Mutating a nanobody against a Micrococcales SRPBCC domain

A binder at this site must deal with two kinds of chemistry: aromatic and aliphatic side chains that offer nonpolar contact, and neighboring loops whose acidic groups and backbone need polar partners or water. The target is an SRPBCC domain-containing protein from Micrococcales, and the binder is a nanobody. Nothing here is measured; every structure and every effect is predicted.

Target sequence: MISMPVTGSTRVEDGVGIVTVTTECSTSLDDLWEAITAPERLARWFGQIQPKDDDAAMYDASLSTGWSGIIRVDLCEPPRVIRATFVDETEPPTVVSAVLAATGNGSQLTIEERGLPTDDLTVYVAGWHAQVDQLVAGLSGATPIEWRPRWEQLRADYRNRPPVQQ

Starting nanobody: QVQLVESGGGLVQAGGSLRLSCAASGFSVDYNPFWWYRQAPGKEREWVAAIRYDGGITWYADSVKGRFTISRDNAKNTVYLQMNSLKPEDTAVYYCNVKRRFPITPKEEYWGQGTQVTVSA

Numbering runs sequentially along each chain, without an antibody scheme. All mutations are in the binder, and each design is made from the current lead, initially the starting nanobody.

1. Predicted binding after P103L is far worse than that of the current lead. In CDR3, P103 lies against target W67 and F86, its backbone hydrogen-bonded to target T65. The variant cannot be placed reliably, so contacts offer no explanation, though losing proline's ring may loosen the loop.

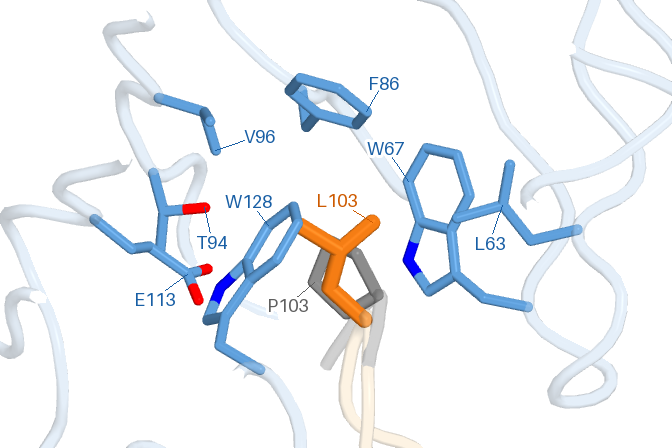
P103L near target W67, F86 and W128, with the old side chain gray, the new one orange and target residues blue. Here and below, any dashes link polar atoms that lie close in one sampled model; the discussion ignores those that don't recur across predictions.

2. In silico, Y53E, F102L and I104F together should sharply lower affinity. Y53 in CDR2 covers target E91, P92 and P93. In CDR3, F102 meets a nonpolar patch including target L116, P117 and Y124, while I104 reaches target G127 and W128. No dependable complex emerges, and the three effects cannot be separated.

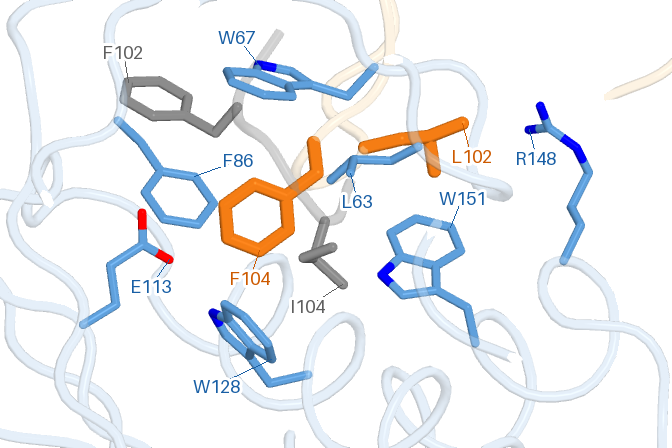
I104F and F102L, with target W67, F86, W128 and W151.

3. The Y53D, P106E variant is dropped: it is predicted to bind far worse, and its placement is uncertain. Aspartate would bring negative charge near target E91, while glutamate would replace a CDR3 proline resting against target W147, R148 and W151. Either could be costly.

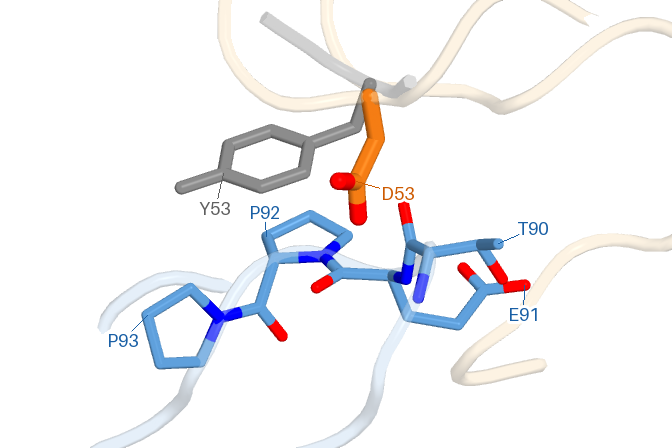
Y53D laid onto the earlier pose, with target T90, E91, P92 and P93.

4. Where Y53V, R101K and F102L are made, computed affinity falls steeply. R101 in CDR3 lies along target G66 and W67 and hydrogen-bonds to the G66 backbone. Lysine keeps its charge, whereas the other mutations remove aromatic rings, a plausible loss that the unresolved binding mode cannot confirm.

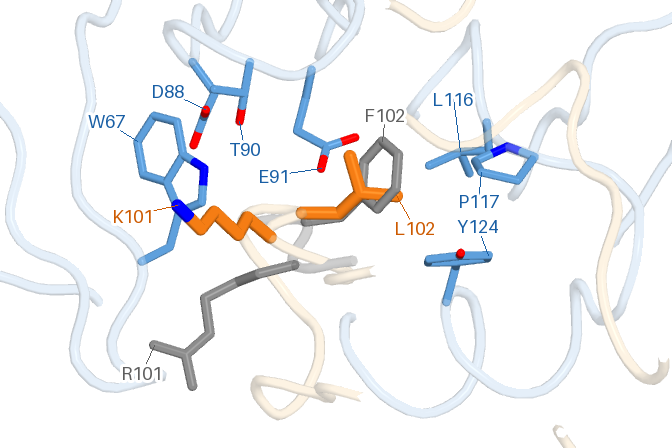
F102L and R101K, with target W67, D88, P117 and Y124.

5. The R52A, F102I, P106E variant, set against the current lead, is predicted to bind far more weakly. Alanine shortens a CDR2 side chain touching target T90, while both CDR3 mutations disturb contacts with target aromatic rings. The model finds no trustworthy arrangement.

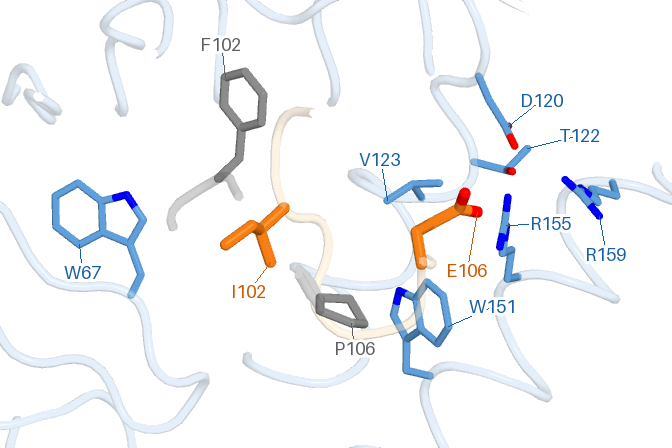
F102I and P106E laid onto the earlier pose, with target W67, V123, W151 and R155.

6. If we introduce Y31F, K99F and I104A, we expect much looser binding. Y31 in CDR1 hydrogen-bonds to the backbone of target G115, which phenylalanine's side chain cannot do. K99 in CDR3 only grazes target E91, and alanine trims position 104. With no reliable structure, the cause stays open.

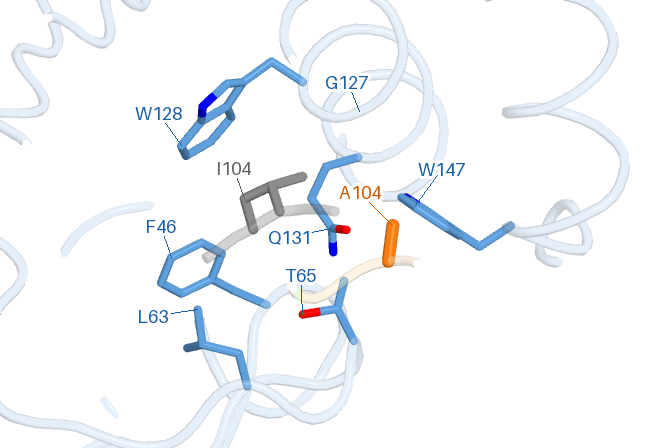
I104A laid onto the earlier pose, with target F46, G127, W128 and Q131.

7. Predicted binding after I104A alone is better than that of the current lead, and the mutation is carried forward. Alanine keeps contact with target G127 and W128 but gives up F46 and Q131. Binder R101 leaves target W67 and gains a hydrogen bond to target T90. A smaller side chain may let the loop settle more comfortably.

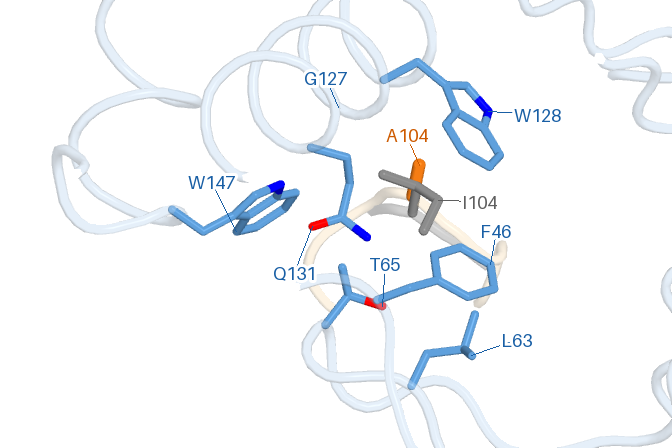
I104A, with target F46, G127, W128 and Q131.

8. In silico, R101K with T105A should raise affinity, and both join the lead. Lysine retains the salt bridge that arginine now makes with target D88, but loses hydrogen bonds to target T90 and E91. In CDR3, A105 keeps threonine's contact with target Y124 and releases V123. These losses do not explain the gain, and neither mutation can claim it alone.

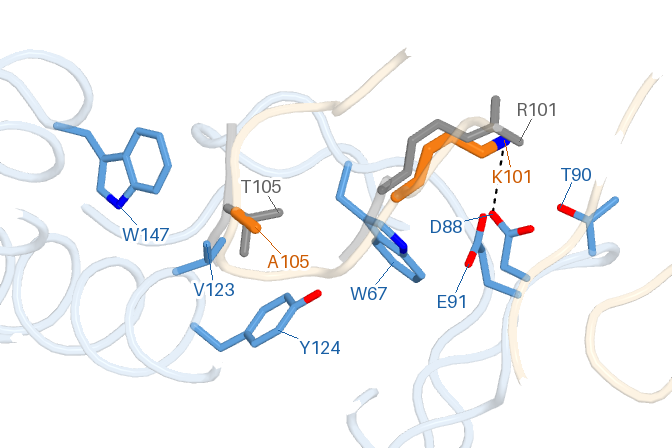
R101K and T105A, with target D88, T90, V123 and Y124.

9. The Y31L, W59F, F102L variant is set aside, with far worse predicted binding and no settled pose. Y31 and F102 both touch target P92, L116 and P117, while W59 in CDR2 meets target T90. Shrinking all three may leave those surfaces poorly covered.

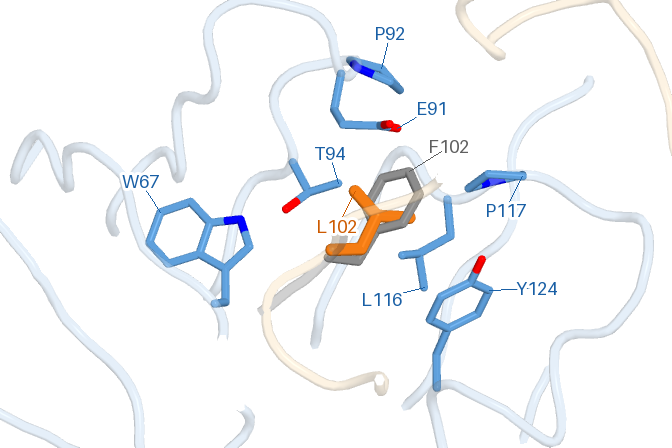
F102L, with target P92, L116, P117 and Y124.

10. Where P106M and E108S are made, modelled affinity drops heavily, and the complex becomes uncertain. E108 in CDR3 only brushes target V123 and Y124. The likelier cause is losing P106, whose rigid ring suits the target's tryptophans, though this design does not isolate it.

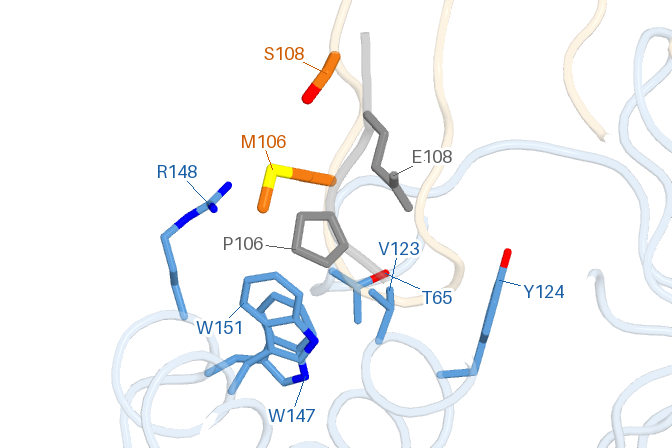
P106M and E108S, with target Y124, W147, R148 and W151.

11. The K99T, K101H, F102M variant and the current lead are predicted to bind about equally, so the lead stands. Position 99 stays marginal. Histidine trades the salt bridge with target D88 for contacts along target T65, G66 and W67. Methionine keeps target P92, P117 and Y124, loses T94 and L116, and adds E91. Gains and losses may cancel.

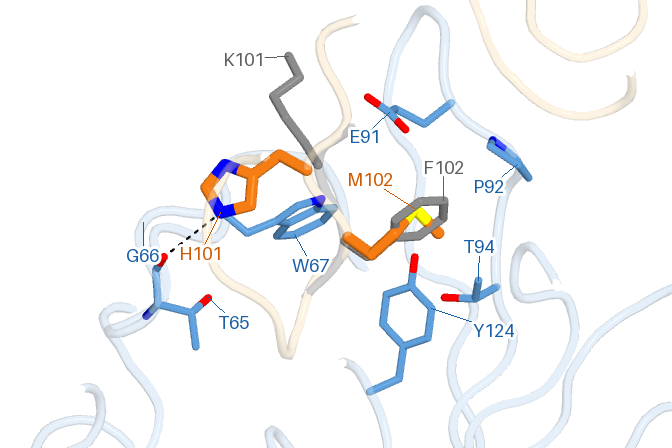
F102M and K101H, with target T65, W67, P92 and Y124.

12. If we introduce P33F and F102I, the prediction is much looser binding, without a credible pose. P33 in CDR1 sits against target T90 and E91, where phenylalanine may be too bulky. Isoleucine replaces the flat ring at 102 with a branched chain.

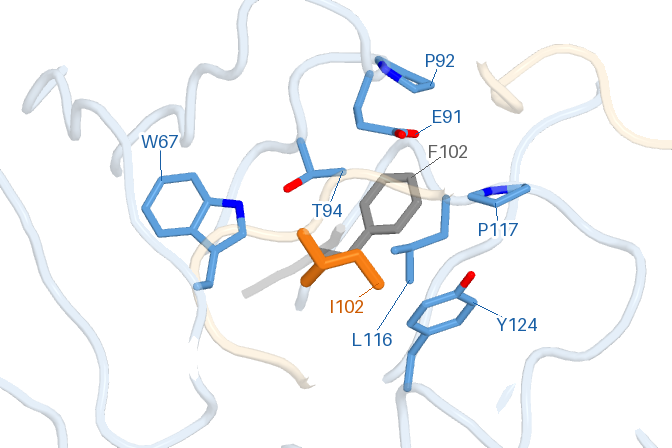
F102I laid onto the earlier pose, with target P92, L116, P117 and Y124.

13. Predicted binding after P33L, R52L and A104S is far worse than the current lead's. Both leucines touch target T90, but position 33 loses target E91. Serine hydrogen-bonds to target E113 and exchanges G127 for Y124. Binder Y31 also loses contacts, as does W35. A new hydrogen bond evidently does not guarantee a net gain.

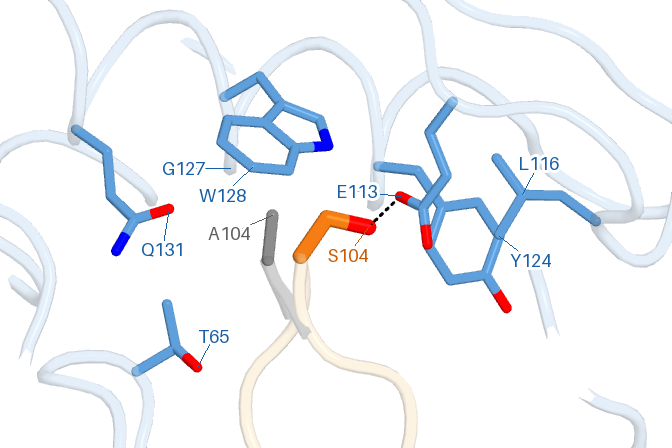
A104S, with target E113, Y124, G127 and W128.

14. In silico, P103L on the current lead should lower affinity. Leucine keeps proline's partners and also reaches target L63, E113 and W128. However, binder Y31 loses target V16 and G115, including its hydrogen bond. Filling this pocket may shift the binder at the expense of CDR1.

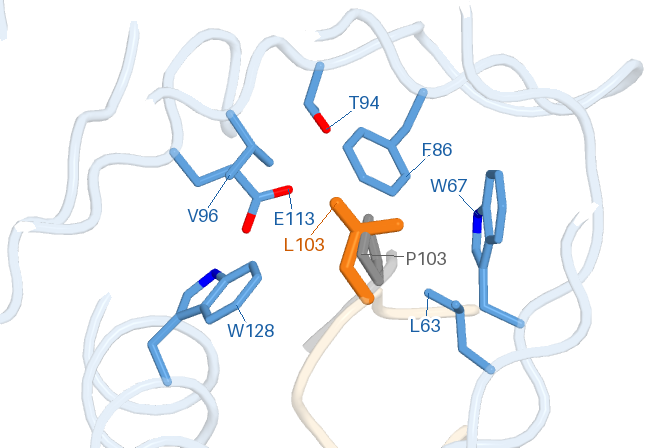
P103L, with target L63, W67, F86, E113 and W128.

15. The F102I, K107E variant is dropped, being expected to bind far worse. Isoleucine retains target P117 and Y124 but loses P92, T94 and L116. CDR3 position 107 is peripheral before and after, so reduced nonpolar coverage is the likelier cause, although the charge reversal may contribute.

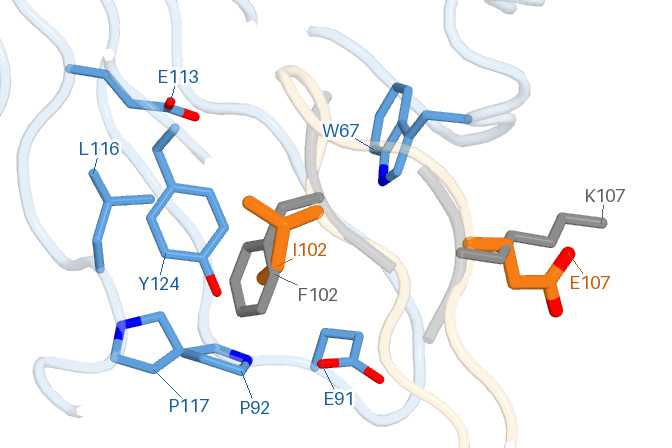
F102I and K107E, with target P92, L116, P117 and Y124.

16. Where Y31F, N32Y and P103L are made, predicted affinity climbs, and all three are carried forward. L103 again reaches target L63, E113 and W128. F31 gives up target G115 but holds V16, P92, L116 and P117. In CDR1, Y32 touches target P117, where asparagine had no lasting partner. Binder R100 moves its salt bridge from target D119 to E91, and K101 loses its bridge to target D88. Compared with design 14, the CDR1 pair makes the difference, perhaps by accommodating the position that leucine imposes.

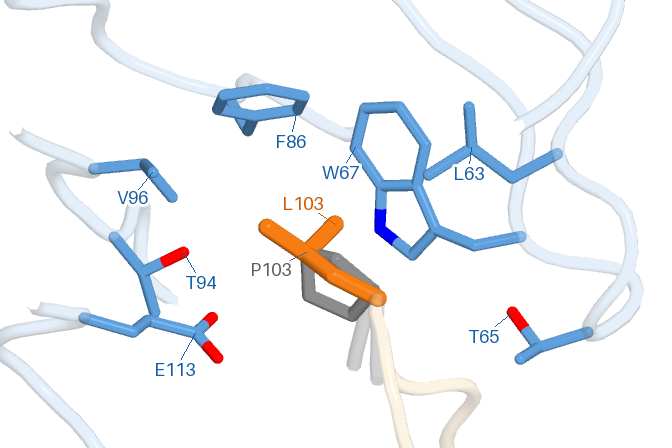
P103L, with target L63, T65, W67, F86 and E113.

17. The Y32S, R52Y, Y53V variant, against the current lead, is predicted to bind far more weakly and cannot be positioned reliably. It removes rings beside target P117 and P92 and adds one near target T90. Valine could still make Y53's backbone hydrogen bond to T90, so side-chain shape may be the problem.

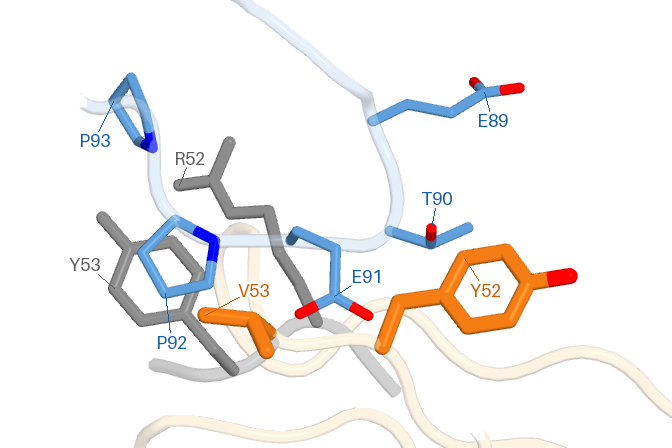
Y53V and R52Y, with target T90, E91, P92 and P93.

18. If we introduce F31I, we expect much looser binding. Phenylalanine spans target V16, P92, L116 and P117, whereas isoleucine makes no persistent contact. Binder S28 also loses its hydrogen bond to target D119. Hydrophobicity alone seems insufficient without the ring's reach and flat face.

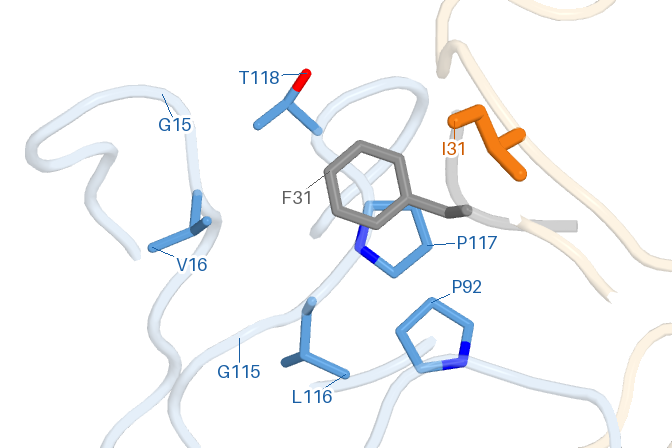
F31I, with target V16, P92, L116 and P117.

The best overall is design 16, which carries Y31F, N32Y, R101K, P103L, I104A and T105A. Its interface is modelled with confidence, and it is predicted to bind far better than the starting nanobody.

Final sequence: QVQLVESGGGLVQAGGSLRLSCAASGFSVDFYPFWWYRQAPGKEREWVAAIRYDGGITWYADSVKGRFTISRDNAKNTVYLQMNSLKPEDTAVYYCNVKRKFLAAPKEEYWGQGTQVTVSA

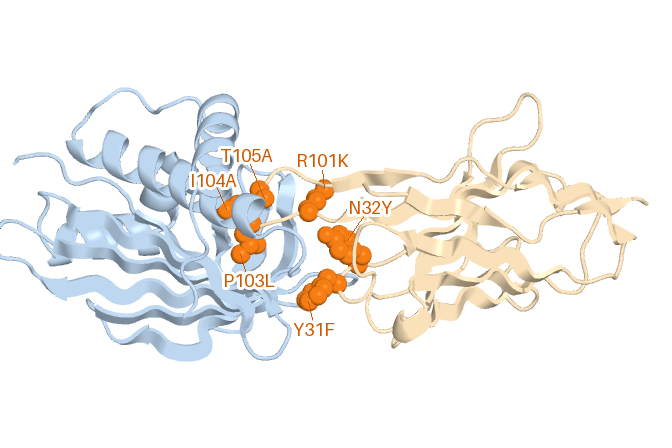
The final complex, with the target pale blue, the binder pale orange and side chains that differ from the start as orange spheres.

For this target, the predictions favor aromatic rings at binder positions 31 and 32, beside target P117, and a CDR3 of carefully graded size. That loop has phenylalanine at 102 against target P117 and Y124, alanines at 104 and 105, and proline at 106 against target W147 and W151. Leucine at 103 fills the pocket lined by target L63, W67, F86 and W128, but is favored only alongside the CDR1 changes. Binder P33, R52, Y53 and W59 hold the target loop around T90, and R100 pairs with target E91.

The predictions disfavor isoleucine at 31. With less certainty, because the mutations come in groups, they also argue against leucine or isoleucine at 102, where methionine appears tolerable, and against replacing P33, R52, Y53 or P106. Throughout, they favor side chains that fit together over those that simply add contacts.